# Reading a nanobody interface, mutation by mutation

The target is a bacterial cytoplasmic protein, or possibly one domain of it, and the binder is a 121-residue nanobody.

Target sequence: MTNDPLSPDHGFMLDLVHTRMPFGRYAGRRLIDLPEPYLVWFAGQGFPEGRLGRMLQSVYEIKVNGLEHLLEPLRNVKKE

Starting design: QVQLQESGGGLVQAGGSLRLSCAASGTILSGELFGWYRQAPGKEREFVAAISPGPLARYADSVKGRFTISRDNAKNTVYLQMNSLKPEDTAVYYCAVLQFKYSSGRLQVYWGQGTQVTVSS

Here is the predicted structure of the unmutated complex.
């Protein structure tokens, strides 16, 4: 199996932690800081298509399983 | 598929020390986030510590200064050094990992089966 450091999916966790909501009531807030009820609402409506939707779904699943603290070491890691 | 196996639990007197290990096997890539959670009887599972690849660590306030998380990337193993143990630390300790899974395009969580830590007064 090739371990490709340039694969966009190696950066998914950093993107998850640093991406900000591009629209809606919480535009500008980090996805990981969105309120759980807002994410539950998306789960009922359907997440957006594409990478944003996959990130939102990942945040939702992490929060409802009580695992959001696993991401804390990455909060201050700069995305270059 | 990732498998996690915890070891190092046991019975220890208050003030004692234990070192937990979490060996990861299967398809492991660099960049995974590892952590430890614990669950005492009748309580919800709670966060203990997390570590990044780099490594940067974060701890629950109740264990800060007493517990140290570390990782050996060459062995795909994460450790939890637990010093100054208290009866309140009695719990089943679980290792967890967050991994990006190409098939789903999302993060996947994997849990170990847990190891019992019992701290007697």
């Amino acid at each position: 199996m090739t371990n490709d450091p340039l694969s966009p999916d190696h950066g998914f966790m950093l993107d998850l932690v640093h991406t900000r909501m591009p629209f809606g009531r919480y535009a500008g807030r980090r996805l990981i800081d969105l309120p759980e009820p807002y994410l539950v609402w998306f789960a009922g409506q359907g997440f957006p298509e594409g990478r944003l939707g996959r990130m939102l779904q990942s945040v939702y699943e992490i929060k409802v399983n009580g695992l959001e603290h696993l991401l804390e070491p990455l909060r201050n890691v700069k995305k270059e | 598929q990732v498998q996690l196996q915890e070891s190092g639990g046991g019975l220890v007197q208050a003030g004692g020390s234990l070192r937990l290990s979490c060996a990861a096997s299967g398809t492991i890539l660099s960049g995974e986030l590892f952590g430890w959670y614990r669950q005492a009887p009748g309580k919800e599972r709670e966060f203990v510590a997390a570590i990044s690849p780099g490594p940067l660590a974060r701890y629950a306030d109740s264990v800060k200064g007493r517990f140290t998380i570390s990782r050996d990337n060459a062995k795909n193993t994460v450790y939890l050094q637990m010093n100054s143990l208290k009866p309140e630390d009695t719990a089943v300790y679980y290792c967890a990992v967050l991994q990006f899974k190409y098939s789903s395009g999302r993060l996947q969580v994997y849990w170990g089966q847990g190891t019992q830590v019992t701290v007697s007064s």

All structures and binding outcomes here are computed, with none measured in the laboratory. Numbering is sequential along each chain and follows no antibody scheme.

The starting design sits on a mostly helical surface. Binder Leu33 (CDR1), Leu98 and Leu107 (both CDR3) cover a hydrophobic patch that includes target Phe12, Met13, Leu70, Leu71 and Leu74. The framework rests on target Leu67, His69 and Leu70, with CDR2 beside Pro73. Binder Arg106 forms a salt bridge with target Glu61.

Each variant is built on, and compared with, the best design so far, called the baseline.

## 1. Ser52Phe + Leu98Gly + Ser104Glu

Binder Ser52 (CDR2) grazes target Pro73 and Leu74, Leu98 packs on Leu70 and Leu71, and Ser104 (CDR3) brushes Arg54. This variant is predicted to bind far less tightly than the baseline. No reliable pose emerges. Stripping away the leucine side chain may leave a cavity, but the three effects cannot be separated.

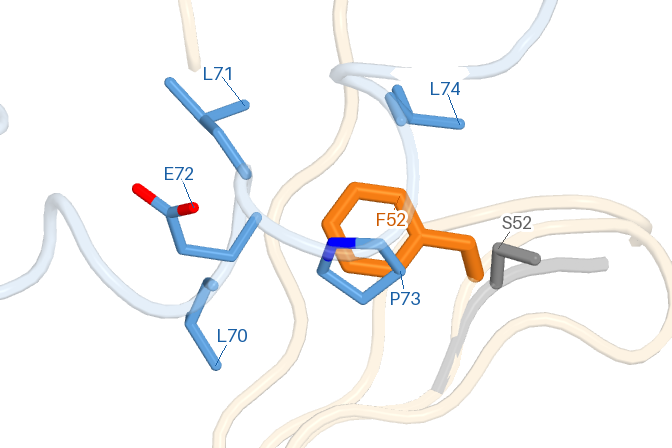
Ser52Phe, laid onto the earlier pose near target Pro73 and Leu74, with the old side chain gray, the new one orange and target residues blue. These views use one predicted model apiece and draw its polar contacts as dashes; the text follows the consensus of the predictions, so the two can differ.

## 2. Pro53Trp + Leu56Asp + Phe100Tyr

In CDR2, Pro53 has no steady contact and Leu56 skims target Pro73 and Val77. In CDR3, Phe100 lies on target Phe12. With these mutations, predicted binding improves, and all three enter the baseline.

Trp53 spreads across target His10, Met13, Leu14 and Leu74, Asp56 rests on Pro73 and Val77, and Tyr100 keeps Phe12. Hydrogen bonds to target Arg54 and Gln57 are lost. Burial of the large indole ring is a plausible source of the gain, though it is not tested alone.

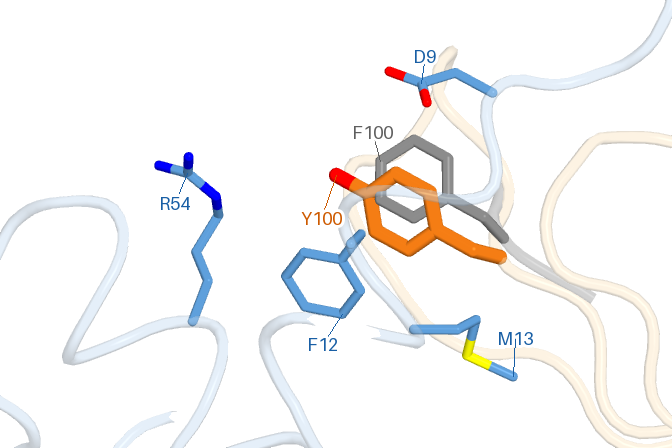
Phe100Tyr with target Asp9, Phe12, Met13 and Arg54.

## 3. Leu33Ile + Arg58Asp + Leu98Asn

Binder Leu33 touches target Met13, Leu71 and Leu74, and Arg58 (CDR2) lies against Glu72 and Pro73. Leu98 now contacts target Met13, Ile62 and Leu71. If these mutations go in, the baseline is expected to remain much the better binder. The variant has no dependable pose. An acid near target Glu72 and an amide among hydrophobic side chains could both be costly.

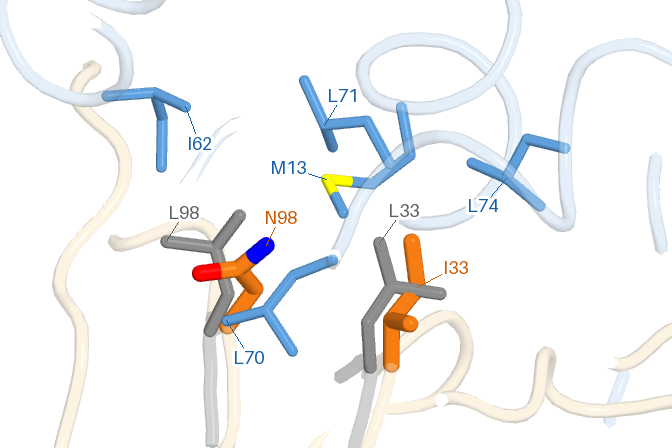
Leu33Ile and Leu98Asn with target Met13, Ile62, Leu70, Leu71 and Leu74.

## 4. Leu98Glu + Tyr100Asn + Tyr102Trp

Within CDR3, Leu98 sits in the hydrophobic patch, Tyr100 covers target Phe12, and Tyr102 just reaches Asp9. Set against the baseline, this variant is a far weaker predicted binder. Its placement is uncertain. Burying a charge at position 98 is one likely penalty, although the other mutations may contribute.

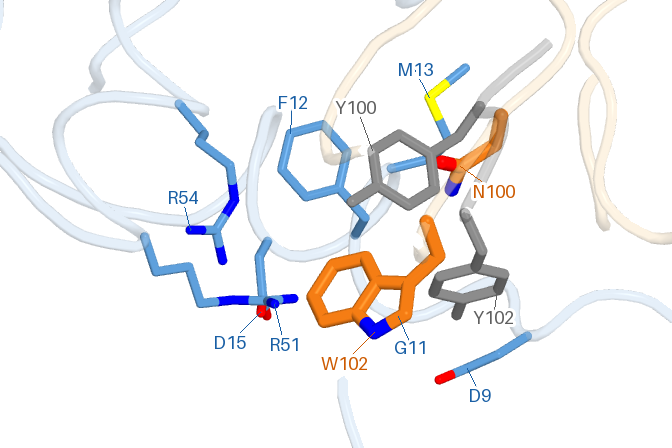
Tyr102Trp and Tyr100Asn, laid onto the earlier pose near target Asp9, Phe12 and Met13.

## 5. Gly31His + Trp53Leu + Asp56Phe

Binder Gly31 (CDR1) grazes target Pro8 and His10, Trp53 spans His10, Met13, Leu14 and Leu74, and Asp56 meets Pro73 and Val77. Predicted affinity falls steeply. His31 settles on target His10 and Phe56 adds Asn76, but Leu53 holds no steady contact. This fits an important role for the tryptophan without proving it.

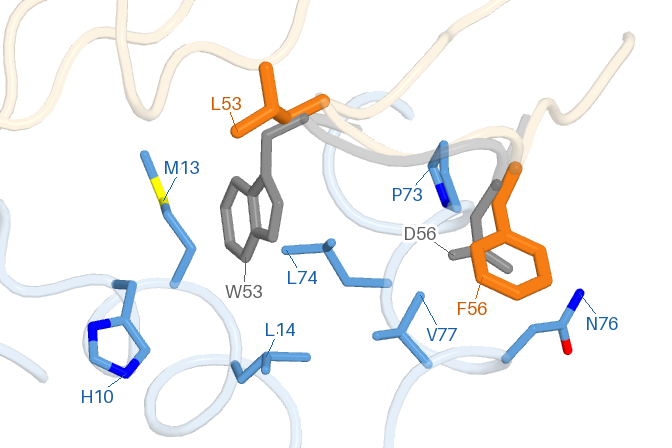
Asp56Phe and Trp53Leu with target His10, Met13, Leu14, Pro73 and Val77.

## 6. Ala50Tyr

Binder Ala50 (CDR2) packs against target Leu70 and Pro73. The variant is predicted to bind much less tightly. Tyr50 keeps both partners and CDR3 gains some contacts, but binder Leu33 loses target Leu71 and Leu74, and Trp53 loses Leu14. The ring probably props the neighboring side chains away from the target.

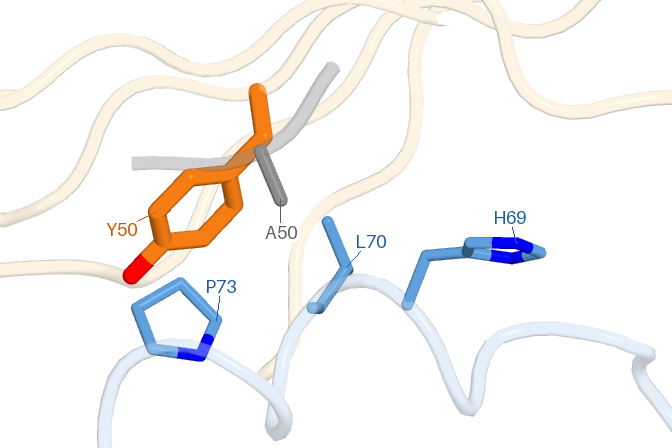
Ala50Tyr with target His69, Leu70 and Pro73.

## 7. Leu33Phe + Ser52Thr + Tyr102Ser

Binder Leu33 rests on target Met13, Leu71 and Leu74, while Ser52 lightly touches Pro73 and Leu74, and Tyr102 grazes Asp9. Here modelled binding suffers badly. Phe33 keeps the same partners, Thr52 presses on target Pro73, and Ser102 stays marginal. Binder Asp56 loses its packing, and Leu107 leaves target Phe12. Extra bulk at 33 or 52 may disturb the fit.

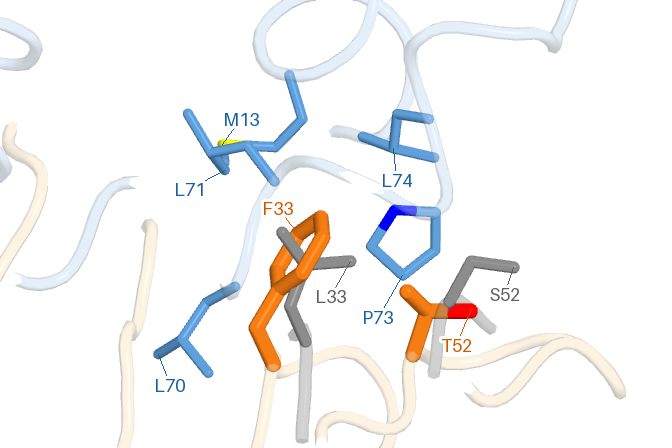
Leu33Phe and Ser52Thr with target Met13, Leu71, Pro73 and Leu74.

## 8. Ile51Val + Ser52His + Leu107Ser

Binder Ile51 and Ser52 sit loosely by target Pro73, whereas Leu107 packs on Phe12, Met13, Leu16, Ser58 and Ile62. With these changes, the baseline is expected to stay the better binder.

Val51 has no steady partner, and His52 contacts target Pro73, Leu74 and Val77, while binder Asp56 loses its packing. Ser107 hydrogen-bonds to target Ser58 but gives up the hydrophobic contacts, probably a poor exchange.

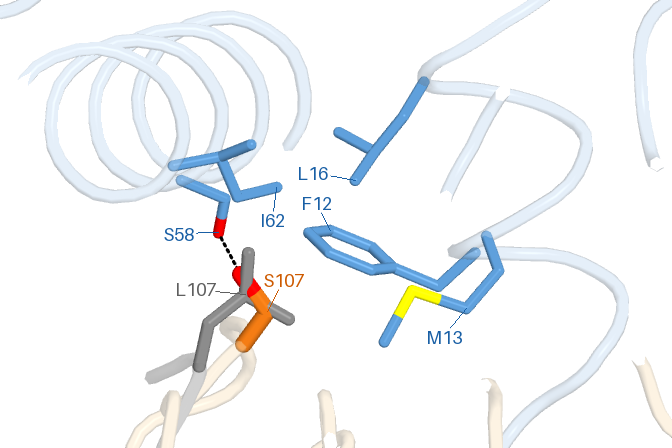
Leu107Ser with target Phe12, Met13, Leu16, Ser58 and Ile62.

## 9. Leu98Tyr

Binder Leu98 nestles among target Met13, Ile62 and Leu71. The variant is a much weaker predicted binder than the baseline. Tyr98 touches target Ile62, Leu67, Leu70 and Leu71 and hydrogen-bonds to the Leu67 backbone, but binder Leu107 stops packing on target Ser58 and Ile62. The ring seems to gain contacts at its neighbor's expense.

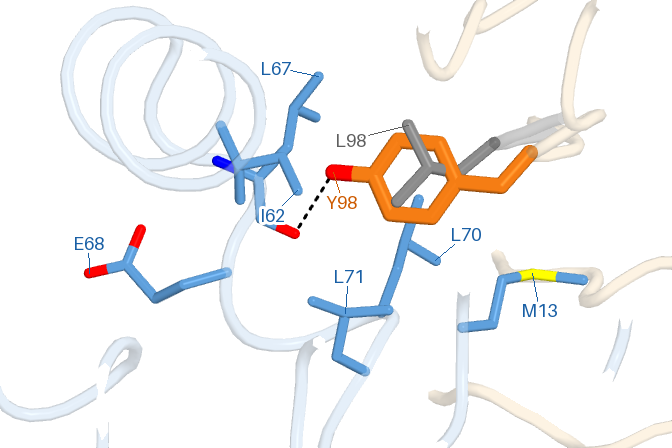
Leu98Tyr with target Met13, Ile62, Leu67, Leu70 and Leu71.

## 10. Ser30Thr

Binder Ser30 (CDR1) brushes target Pro8. Predicted affinity stays about level, and the baseline is kept. Thr30 is just as peripheral, so its extra methyl group apparently finds little to bury.

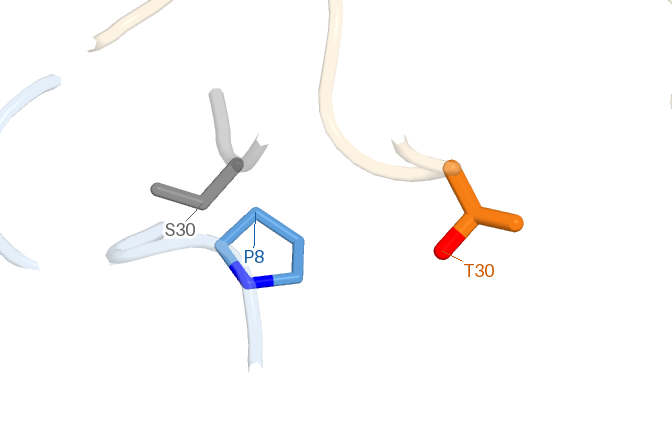
Ser30Thr near target Pro8, with the old binder laid onto the new pose.

## 11. Gly31Leu

Binder Gly31 lies at the edge of target Pro8 and His10. The variant is predicted to bind about as tightly as the baseline and is not retained. Leu31 does pack on target His10, but a contact at the rim seems to be worth little.

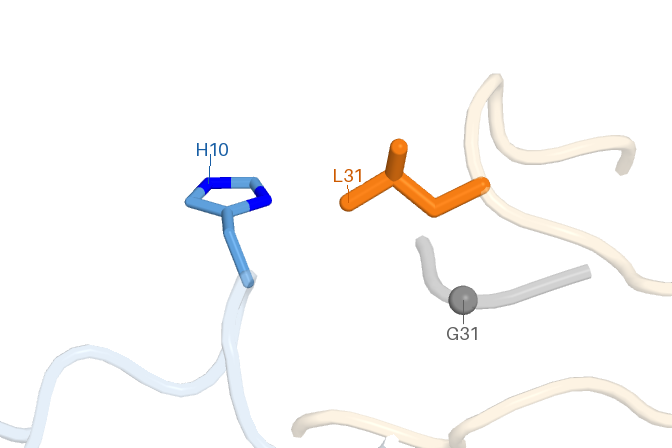
Gly31Leu near target His10, with the old binder laid onto the new pose.

## 12. Leu98Phe

Binder Leu98 again starts against target Met13, Ile62 and Leu71. With phenylalanine, predicted binding suffers severely. No trustworthy pose is found. Both aromatic replacements fare poorly, suggesting that this site selects for size and shape as well as hydrophobicity.

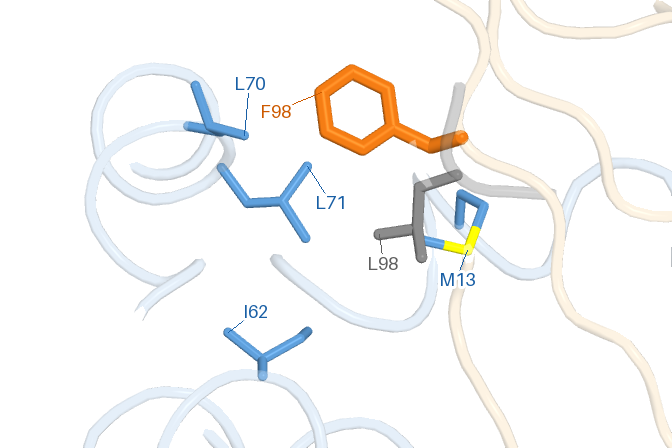
Leu98Phe with target Met13, Ile62, Leu70 and Leu71.

## 13. Tyr100Arg

Binder Tyr100 lies on target Phe12. If arginine goes in, the variant is expected roughly to match the baseline, so tyrosine stays. Arg100 packs on target Phe12 and Met13 and forms a backbone hydrogen bond with Asp9, but brings its positive charge near Arg54. Binder Leu33 and Leu107 also lose some packing. Gains and costs may cancel.

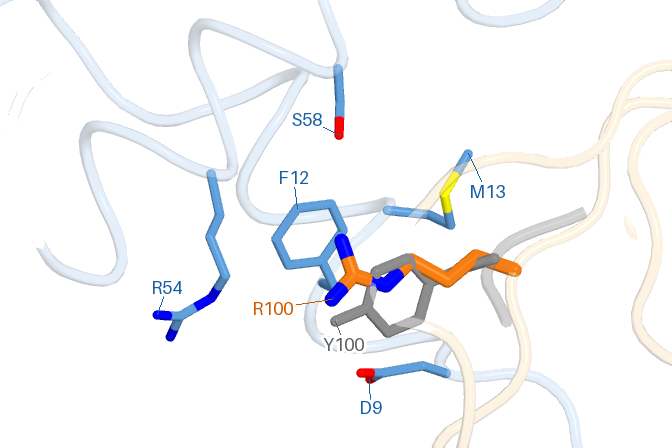
Tyr100Arg with target Asp9, Phe12, Met13 and Arg54.

## 14. Leu107Val

Binder Leu107 contacts target Phe12, Met13, Leu16, Ser58 and Ile62. Set against the baseline, the variant is a stronger predicted binder, and Val107 is carried forward.

Valine keeps every partner except target Leu16 and forms a backbone hydrogen bond to Ser58. Binder Ala96 and Leu98 gain target Leu67, and Tyr102 gains Pro8, while some contacts go, including the salt bridge to Glu61. A shorter but still hydrophobic side chain may let CDR3 sit more snugly.

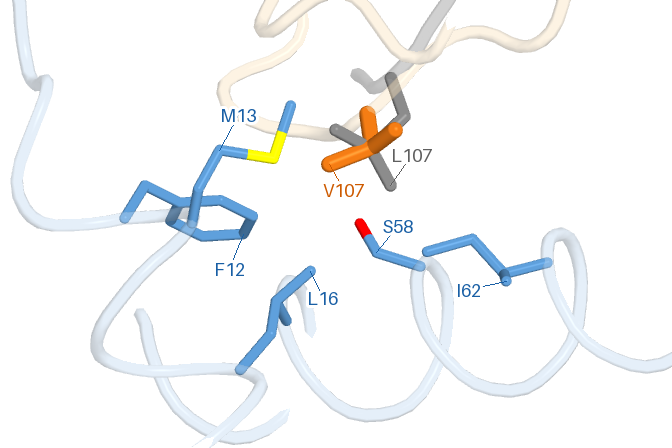
Leu107Val with target Phe12, Met13, Leu16, Ser58 and Ile62.

## 15. Tyr102Val

Binder Tyr102 now rests on target Pro8. Predicted affinity is essentially unchanged, and the baseline stands. Val102 makes no steady contact, which suggests that the ring contributes little.

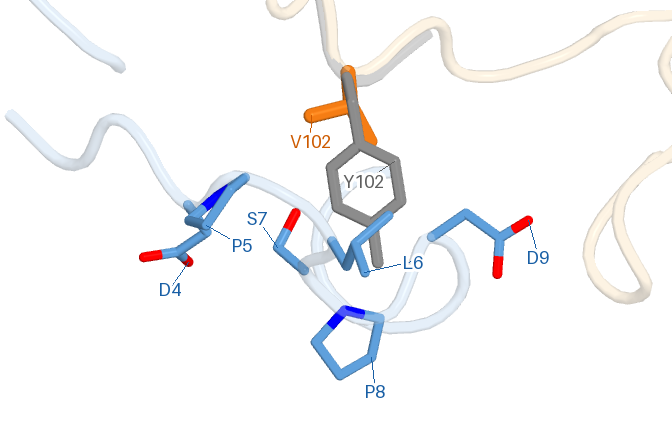
Tyr102Val with target residues Asp4 through Asp9.

## 16. Ala50Tyr

In the Val107 baseline, binder Ala50 still faces target Leu70 and Pro73. The variant is predicted to bind less tightly. Tyr50 keeps those contacts, but binder Leu33 again loses target Leu71 and Leu74, and Tyr37 loses its hydrogen bond to the target Gly66 backbone. The same disruption in two backgrounds supports crowding as the cause.

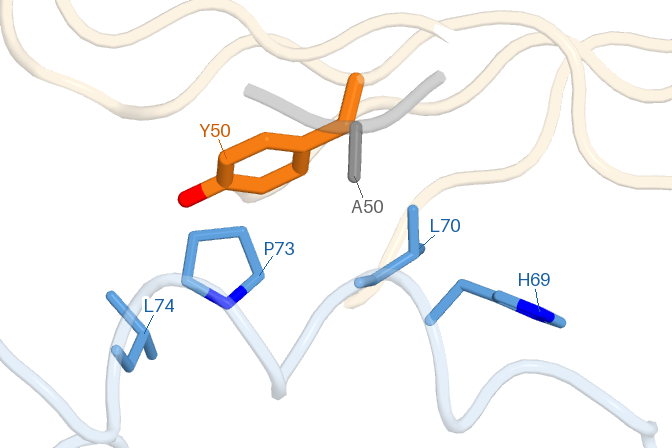
Ala50Tyr with target His69, Leu70, Pro73 and Leu74.

## 17. Leu29Ser

Binder Leu29 (CDR1) has no steady contact with the target. With serine, predicted binding improves, and this variant becomes the baseline. Ser29 hydrogen-bonds to target Asp9, while the backbones of binder Ser30 and Gly31 bond to target His10 and Asp9, respectively. A small hydroxyl side chain suits a carboxylate partner and probably helps the loop settle against this polar edge.

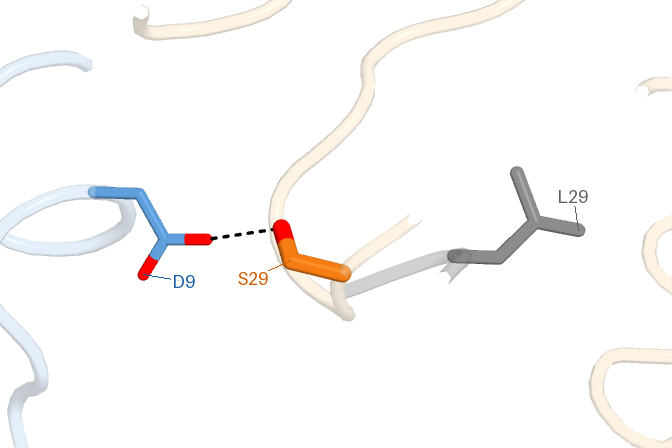
Leu29Ser with target Asp9.

## 18. Leu98Asn

Binder Leu98 now packs on target Ile62, Leu67, Leu70 and Leu71. If asparagine replaces it, the baseline is expected to remain the better binder. Asn98 keeps target Ile62 and Leu70 and hydrogen-bonds to the Leu67 backbone, but no longer packs on Leu67 or Leu71. One polar bond apparently cannot repay the lost hydrophobic burial.

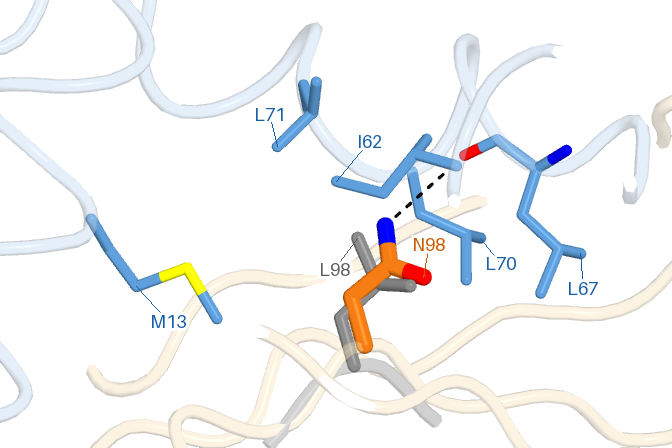
Leu98Asn with target Ile62, Leu67, Leu70 and Leu71.

## The resulting design

The best design is variant 17, carrying Leu29Ser + Pro53Trp + Leu56Asp + Phe100Tyr + Leu107Val. It has a confidently modelled interface and is predicted to bind far better than the starting design.

Final sequence: QVQLQESGGGLVQAGGSLRLSCAASGTISSGELFGWYRQAPGKEREFVAAISWGPDARYADSVKGRFTISRDNAKNTVYLQMNSLKPEDTAVYYCAVLQYKYSSGRVQVYWGQGTQVTVSS

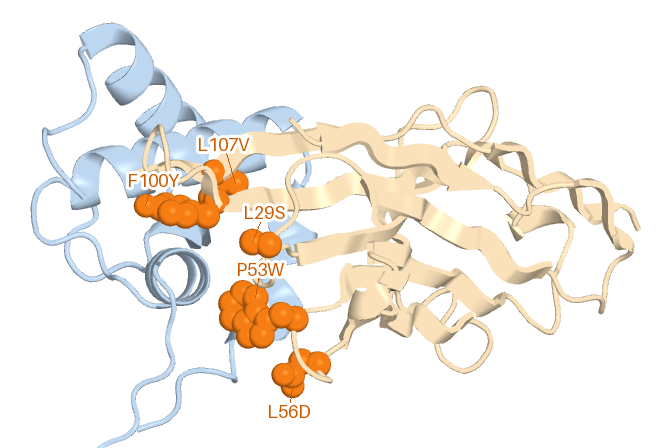
The whole final complex, with the target pale blue, the binder pale orange and side chains that differ from the start shown as orange spheres.

## What this target wants from a binder

The predictions favor closely fitted aliphatic side chains over the hydrophobic patch. Binder position 98 prefers leucine against target Ile62, Leu67, Leu70 and Leu71, and position 107 prefers valine against Phe12, Met13, Ser58 and Ile62. Position 50 does better small, apparently letting binder Leu33 reach target Leu71 and Leu74. Framework Tyr37, Phe47 and Trp111 complete this surface but are never varied.

Around that core, the predictions favor serine at binder position 29 to hydrogen-bond with target Asp9. They also support tryptophan at 53 across target His10, Met13, Leu14 and Leu74, although that evidence comes only from combined mutations. Binder positions 30, 31, 100 and 102 tolerate the single replacements tried, without predicted gain.

The changes to avoid are aromatic or polar residues at binder position 98, a bulky ring at 50 and, less certainly, a polar residue at 107. On this target, a new contact is unlikely to help if it costs the packing of the core.